Interviewer: How does a nanobody grip a site where greasy leucines sit among charged side chains, beside loops with exposed backbone? That is the problem posed by this bacterial CRM domain-containing protein.

The target sequence is: MHLTQSQLRHLRGLGHKLKPVVTVAGRGLTESVIEEIDSSVAHHELMKIKLNVGDRELRDQLLEELCQRLKLRLVQRVGNTALVFRRNPQRPRVELGK

The starting nanobody is: QVQLVESGGGLVQAGGSLRLSCAASGSTSSILAMGWYRQAPGKQRDFLAVIFDGGDTIYADSVKGRFTISRDNAKNTAYLQMNSLKVEDTAVYYCAAFFDGPGDSKYWGQGTQVTVSS

The predicted pose of the binder on its target:
Amino acid sequence: MHLTQSQLRHLRGLGHKLKPVVTVAGRGLTESVIEEIDSSVAHHELMKIKLNVGDRELRDQLLEELCQRLKLRLVQRVGNTALVFRRNPQRPRVELGK
Amino acid sequence: QVQLVESGGGLVQAGGSLRLSCAASGSTSSILAMGWYRQAPGKQRDFLAVIFDGGDTIYADSVKGRFTISRDNAKNTAYLQMNSLKVEDTAVYYCAAFFDGPGDSKYWGQGTQVTVSS
Repeated sequence: MHLTQSQLRHLRGLGHKLKPVVTVAGRGLTESVIEEIDSSVAHHELMKIKLNVGDRELRDQLLEELCQRLKLRLVQRVGNTALVFRRNPQRPRVELGK
Repeated sequence: QVQLVESGGGLVQAGGSLRLSCAASGSTSSILAMGWYRQAPGKQRDFLAVIFDGGDTIYADSVKGRFTISRDNAKNTAYLQMNSLKVEDTAVYYCAAFFDGPGDSKYWGQGTQVTVSS
């Protein structure tokens, strides 16, 4: 899904107050973690994921792979937390703005 | 506290295969993941693959389908099977081990040269 720079800025603003919904730990992208994130993002559309892995490069690889597998749009990354978005056309919840 | 020793590098013709090994010794019980990177002359170090202690793997797009990472937990050893090698795969290949913890939770091996001739 393509998001404009204005839409990304809007989503970052909405995401500022959010707390992480799912944590990915050192076991990586297990089947249960993938299922939990897929279900949660279908429900929330915009959500934070905590990447509880100490190495920054490893966190980046996990996040890139996760976004690829689940077709997530990375909105913002701060430390070990990532704000991600995926539209649910059946039940839209998040206003994208202009 | 952890020592990583790569082996298996060398000279190979394009289209050929090599298997790299990385043996970890020392305080190995807290290794979360082992990975492979490479650095070609004049380039930055590039991610290739990582395997977690539970077996999950992640690959760079550039090597998907050609490279396979595996791990023998009993030997604390990671392997990189490299098939269909190309001249552009020529680089020094580095093993990394990742630990649970804050800050600098990564150790590097010394590197092993892989040279692919046309």

Designer: It has to cover the hydrocarbon while leaving polar groups with partners or water. At the start, binder residues from CDR2 and the framework lie against the target helix bearing Leu58 and Leu62. CDR1 and CDR2 reach the target loop around Gly26 to Leu29, and CDR3 meets the target's Asp55. Numbering is sequential along each chain, with no antibody scheme. Every structure and outcome here is computed, and none is measured in a lab.

Interviewer: Is the Ile58Leu candidate, in the binder's CDR2, worth pursuing for binding?

Designer: No, it is predicted to bind worse. The binder's Ile58 rests against the target's Leu62 and Glu65, whereas the leucine version has no reliable placement. Leucine is equally greasy but branches farther from the backbone, so shape may matter here.

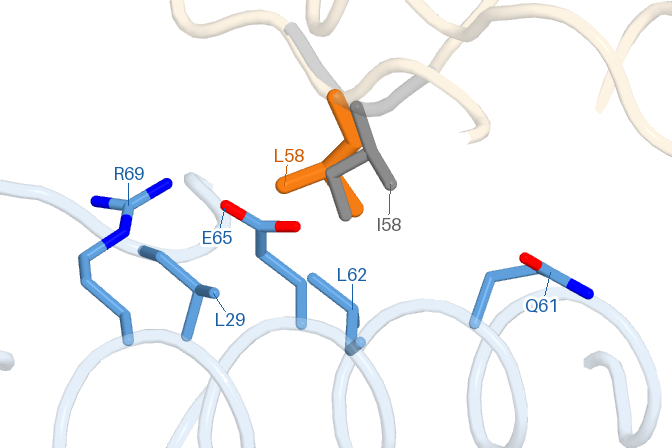
Ile58Leu is shown near target Leu62 and Glu65, with the old side chain gray, the new one orange and target residues blue. Here and below, any dashes link polar atoms that lie close in one sampled model; the text follows the consensus of the predictions, so the two can differ.

Interviewer: Do Phe52Tyr in CDR2 and Ser105Asn in CDR3 give better affinity than the running best has?

Designer: No, predicted affinity is far poorer. The binder's Phe52 spans the target's Arg27, Gly28, Leu58 and Leu62, while its Ser105 only grazes target Asp55. The candidate's pose is uncertain. Tyrosine's hydroxyl could be awkward among leucines, but either substitution may be responsible.

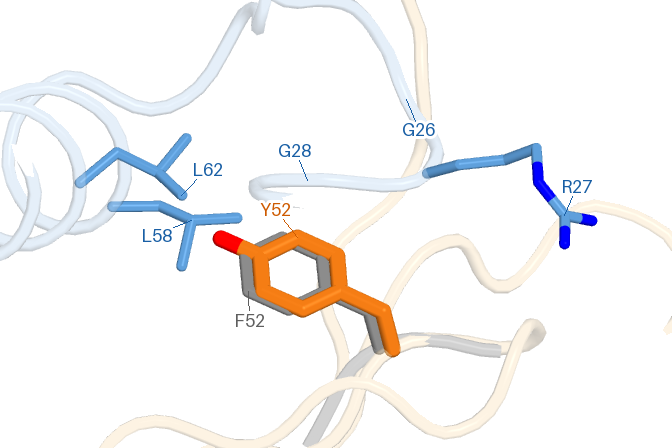
Phe52Tyr is shown with target Arg27, Gly28, Leu58 and Leu62.

Interviewer: How would binding shift if CDR2 took on Asp56Ser?

Designer: It would probably strengthen, and this becomes the running best. Aspartate hydrogen-bonds to the backbone of target Leu29 and forms a salt bridge with target Arg69. Serine gives up that bridge, keeps the Leu29 contacts and adds a bond to the target's Arg27 backbone. Elsewhere, binder Lys64 gains a salt bridge with target Glu65. A small neutral residue may sit more comfortably against this loop.

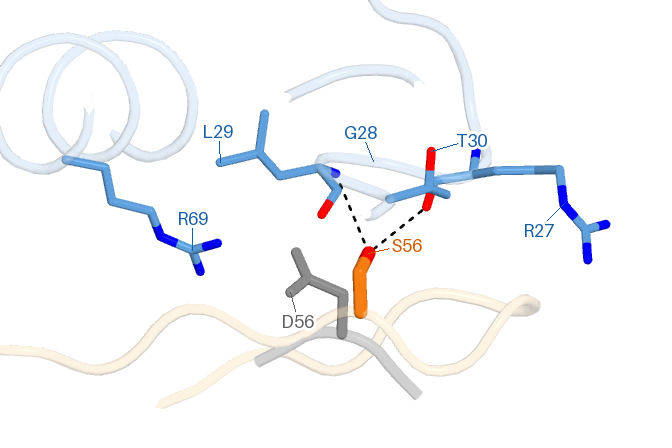
Asp56Ser is shown with target Arg27, Leu29 and Arg69.

Interviewer: How does Leu32Asn in CDR1, together with Ile58Val, stack up against the running best?

Designer: Behind it in predicted binding. Asparagine touches target Gly26 as leucine does. However, the binder's Ile58 now reaches target Leu29, Leu62 and Glu65, and the shorter valine keeps only Glu65. Hydrogen bonds from binder Ser56 to target Leu29 and from binder Thr57 to target Arg69 also disappear. Reduced packing is a plausible cause, though neither substitution is isolated.

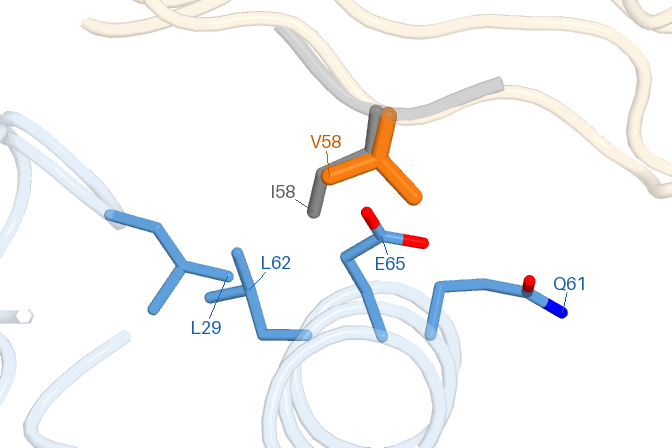
Ile58Val is shown with target Leu29, Leu62 and Glu65.

Interviewer: Is a candidate combining Phe52Ile and Ile58Leu worth pursuing?

Designer: No, it is expected to bind far worse, and no convincing pose emerges. Both original binder residues lean on target Leu62, so that patch is disturbed from two sides. Ile58Leu is already unfavorable alone, and trading a flat ring for a branched chain may compound it.

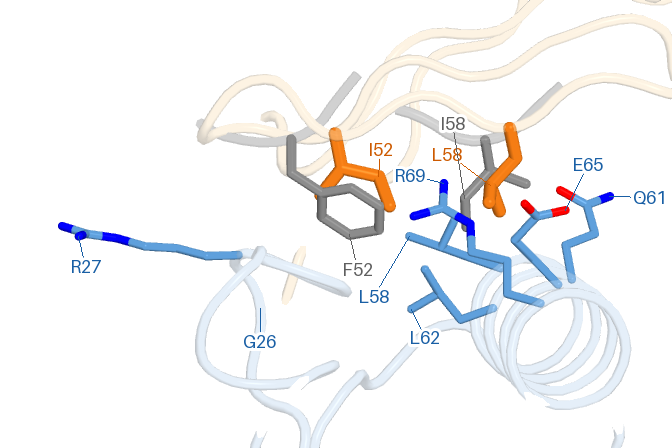
Phe52Ile and Ile58Leu are shown with target Arg27, Leu58, Leu62 and Glu65.

Interviewer: Do Gly54Ser and Ser56Ala, both in CDR2, improve affinity?

Designer: Yes, predicted affinity is better, and both carry forward. The binder's Gly54 hardly meets target Arg27, but serine there nestles against it and hydrogen-bonds to its backbone. Alanine at binder position 56 gives up the bonds to target Arg27 and Leu29 and only skims the loop. The bond to Arg27 effectively moves to another serine, perhaps with better geometry, but the gain belongs to the pair.

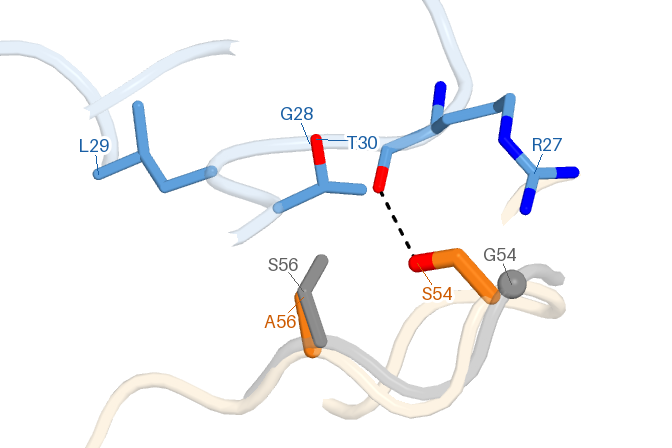
Gly54Ser and Ser56Ala are shown with target Arg27, Leu29 and Thr30.

Interviewer: What would Asp100Glu, in CDR3, do to binding?

Designer: It would likely weaken it. The charge stays the same and the side chain grows by one carbon. Neither version holds a lasting contact with the target, so the contacts don't explain the loss.

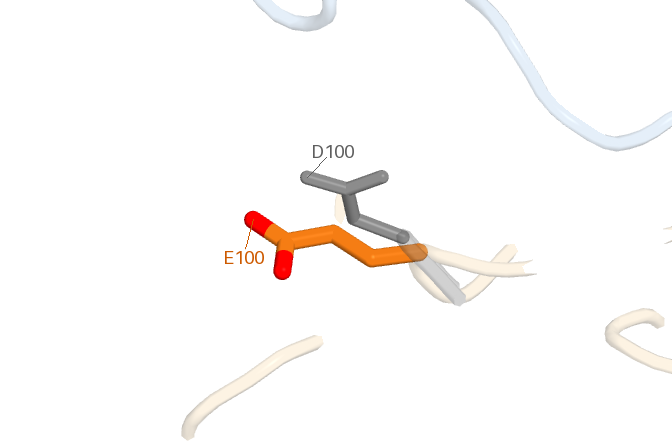
Asp100Glu is shown with no target residue close enough to be drawn.

Interviewer: Where does Phe52Asn, with Gly103Asn in CDR3, stand against the running best?

Designer: Far behind in the prediction, with no trustworthy pose. A small polar amide seems a poor replacement for the ring covering target Leu58 and Leu62. The binder's Gly103 just brushes target Gly54 and Asp55, but replacing glycine can restrict a loop, so it may contribute too.

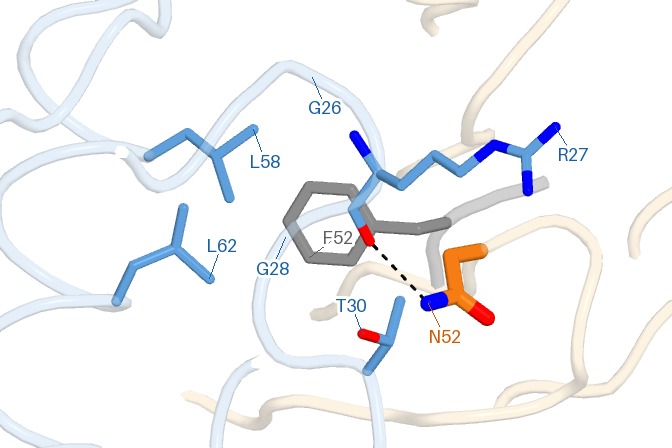
Phe52Asn is shown with target Arg27, Gly28, Leu58 and Leu62.

Interviewer: Is Ser54Trp, paired with Lys106Arg in CDR3, worth pursuing?

Designer: No, modelled binding is far worse, and the nanobody cannot be placed with confidence. Binder Ser54 bonds to the target's Arg27 backbone, while binder Lys106 forms salt bridges with target Asp55 and Glu57. Arginine keeps the positive charge, whereas tryptophan removes a hydroxyl and adds considerable bulk. I suspect crowding at the loop, though this pair cannot establish that.

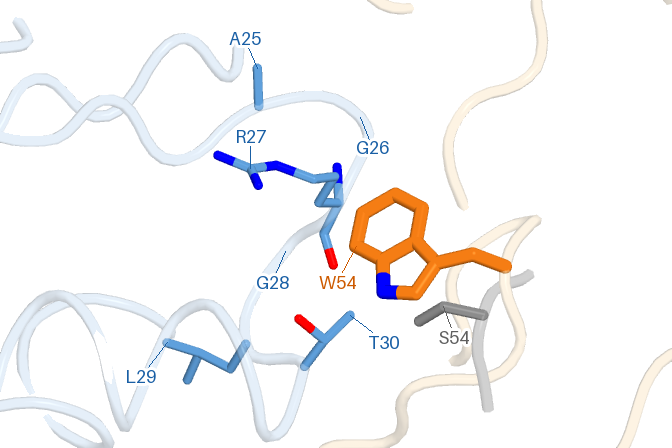
Ser54Trp is shown with target Gly26, Arg27, Gly28 and Leu29.

Interviewer: Do Thr57Gln in CDR2 and Gly103Thr give better affinity?

Designer: No, computed affinity is poorer. Threonine and glutamine alike barely reach target Arg69. At binder position 103, threonine keeps glycine's faint contact with target Gly54 and loses the one with Asp55. Such small differences explain little, though CDR3 may need glycine's flexibility.

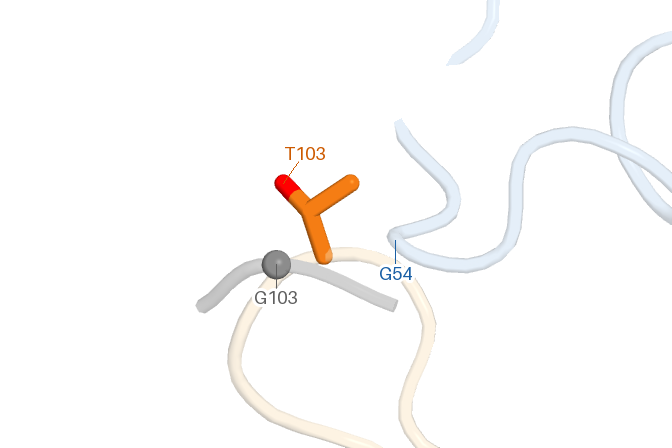
Gly103Thr is shown with target Gly54.

Interviewer: How would binding shift with Ser54Gln and, in CDR3, Phe98Ile?

Designer: It would likely weaken sharply. Glutamine still lies against target Arg27 but lacks serine's backbone hydrogen bond. The binder's Phe98 covers target Asp55 and Leu58, while isoleucine reaches only Leu58. Each substitution drops a contact, so both could contribute.

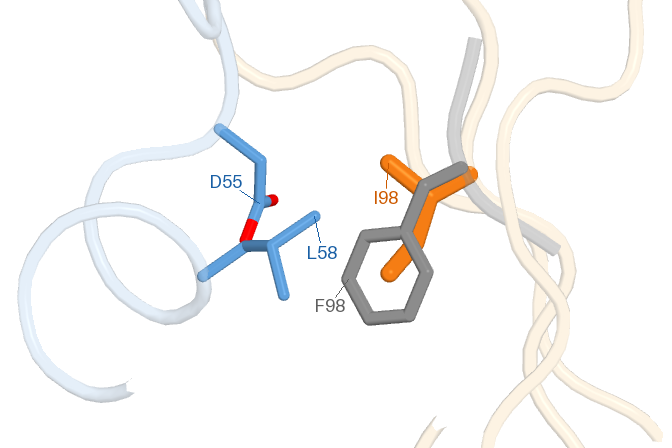
Phe98Ile is shown with target Asp55 and Leu58.

Interviewer: How does Phe52Leu on its own compare with the running best?

Designer: It falls far behind in predicted binding, without a dependable pose. This time the loss belongs to binder position 52 alone. Leucine is hydrophobic too, so greasiness appears insufficient. The broad phenyl ring probably fits between the target's Arg27–Gly28 loop and its helical leucines in a way that leucine cannot.

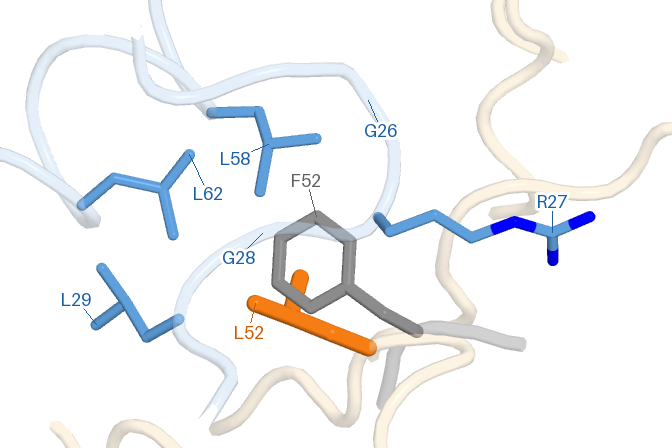
Phe52Leu is shown with target Arg27, Gly28, Leu58 and Leu62.

Interviewer: Is Leu32Pro worth pursuing?

Designer: No, it is predicted to bind far worse. Leucine sits against target Gly26, which proline scarcely reaches. Binder Asp104 also loses its hydrogen bond to the target's Arg56 backbone. Proline constrains the chain and lacks a backbone NH, so it may reshape CDR1 and disturb neighboring CDR3.

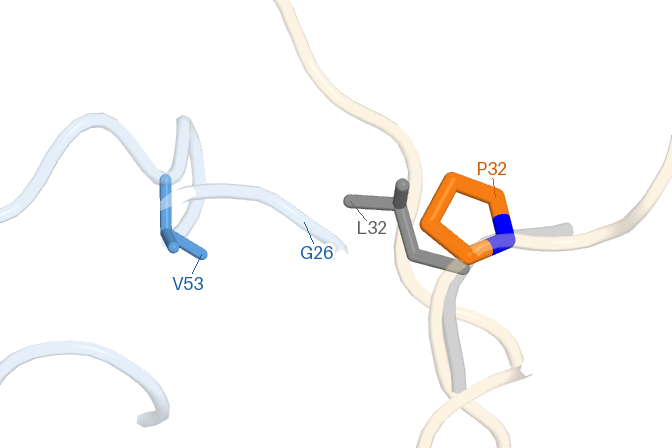
Leu32Pro is shown with target Gly26 and Val53.

Interviewer: Do Ile58Asn and, in CDR3, Asp104Tyr improve affinity?

Designer: No, expected affinity is far poorer, and the pose is unresolved. In the running best, binder Ile58 lies along target Gln61, Leu62 and Glu65, where asparagine would offer much less hydrocarbon. Binder Asp104 bonds to the target's Arg56 backbone, although it sits near the like-charged target Asp55. Tyrosine removes that charge and adds bulk. The loss fits a preference for isoleucine, without clearing the tyrosine.

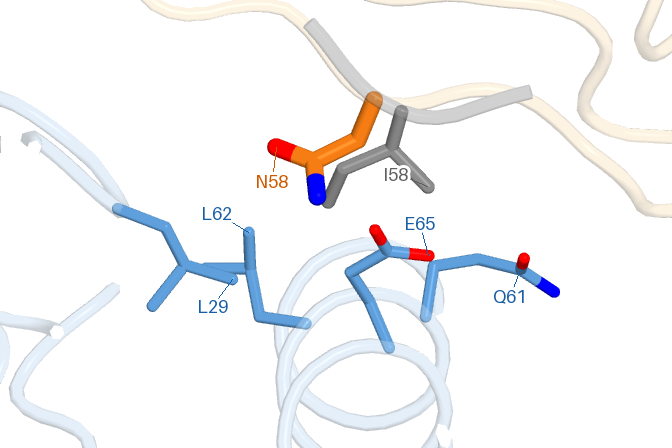
Ile58Asn is shown with target Gln61, Leu62 and Glu65.

Interviewer: How would binding shift with Asp104Arg alone?

Designer: It would probably not shift, so the running best stays. The like-charge pairing with target Asp55 goes, but so does the bond to target Arg56, and arginine finds no stable partner. Meanwhile, binder Ser105 settles against target Asp55 and hydrogen-bonds to it. These gains and losses may cancel.

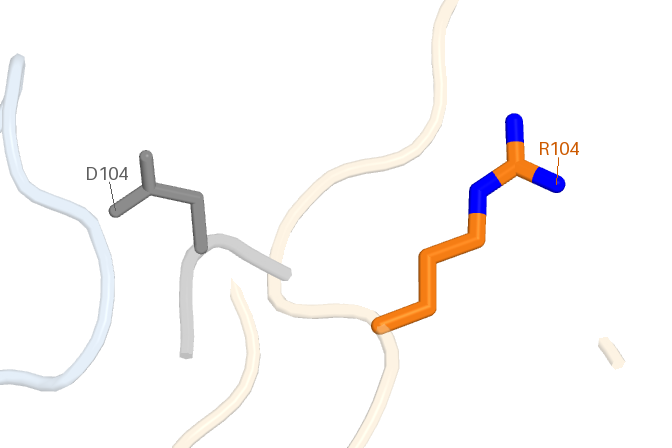
Asp104Arg is shown with the old binder laid onto the new pose and no target residue close enough to be drawn.

Interviewer: How do Phe98Lys and Asp104Lys together stack up?

Designer: Far behind in modelled binding, with no credible pose. Positive charges might seem suited to target Asp55, but binder Phe98 also covers target Leu58, a poor neighbor for a charge. Since arginine is tolerated at binder position 104, losing the ring is the likelier cause, although neither lysine is isolated.

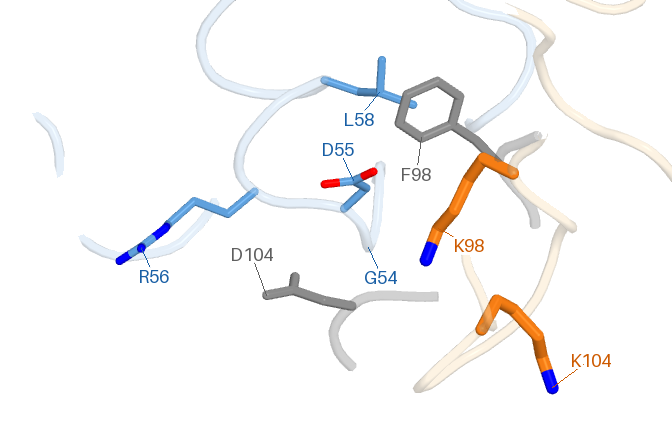
Phe98Lys and Asp104Lys are shown with target Asp55, Arg56 and Leu58.

Interviewer: Is Asp104Pro with Lys106Arg worth pursuing?

Designer: Yes, it is predicted to bind better, and both are kept. Proline removes the negative charge near target Asp55 and the bond to target Arg56, making no steady contact itself. Arginine retains lysine's salt bridge with target Asp55, but not the one with Glu57. Binder Ser105 now touches and hydrogen-bonds to target Asp55, and binder Asp100 bonds to the target's Gly54 backbone. Proline may hold CDR3 in a useful shape, but the credit cannot be divided. Arginine's acceptance here also points further toward tryptophan as the trouble in its earlier pairing.

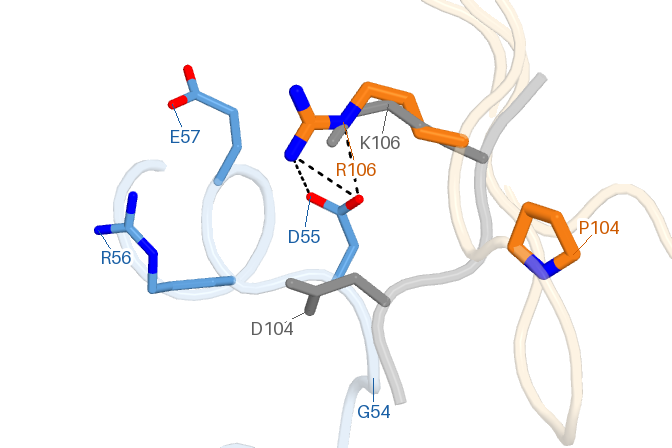
Asp104Pro and Lys106Arg are shown with target Gly54, Asp55, Arg56 and Glu57.

Interviewer: Which design comes out best overall?

Designer: That one, carrying Gly54Ser, Asp56Ala, Asp104Pro and Lys106Arg relative to the start. Its predicted binding is far better than the starting nanobody's, though the modelled interface is only moderately confident.

Its sequence is: QVQLVESGGGLVQAGGSLRLSCAASGSTSSILAMGWYRQAPGKQRDFLAVIFDSGATIYADSVKGRFTISRDNAKNTAYLQMNSLKVEDTAVYYCAAFFDGPGPSRYWGQGTQVTVSS

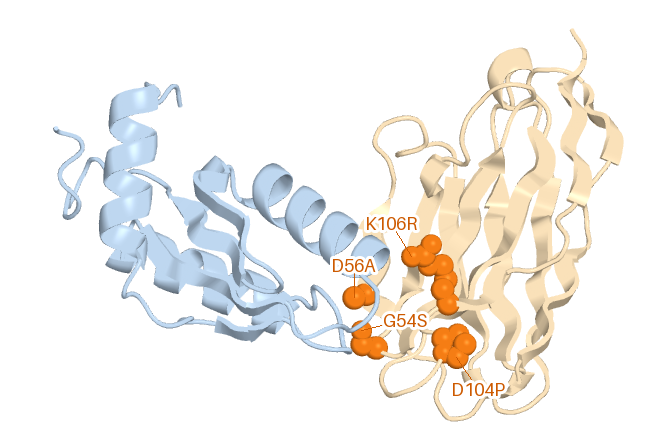
The whole final complex is shown with the target pale blue, the binder pale orange and the side chains that differ from the start as orange spheres.

Interviewer: What does this target want from a binder?

Designer: The predictions favor a well-fitted hydrophobic center over the target's Leu58 and Leu62. That means keeping the binder's Phe52 and Ile58, with Phe98 and Val50 alongside and Leu32 against target Gly26. By the target's Arg27 loop, they favor small neutral binder residues, with Ser54 bonding to backbone and Ala56 resting on target Thr30.

Around target Asp55, they favor the binder's Ser105 hydroxyl and a positive charge at position 106, with Pro104 beside them and Asp100 reaching the target backbone. The framework completes the polar rim, with binder Tyr37, Asp61 and Lys64 meeting target Glu57, Gln68 and Glu65 respectively, although no candidate varies those positions.

They disfavor reshaping the hydrophobic center, even conservatively, as well as proline at binder position 32 and glutamate at 100. Larger residues at binder positions 54 and 103 also look risky, though that evidence comes only from paired substitutions.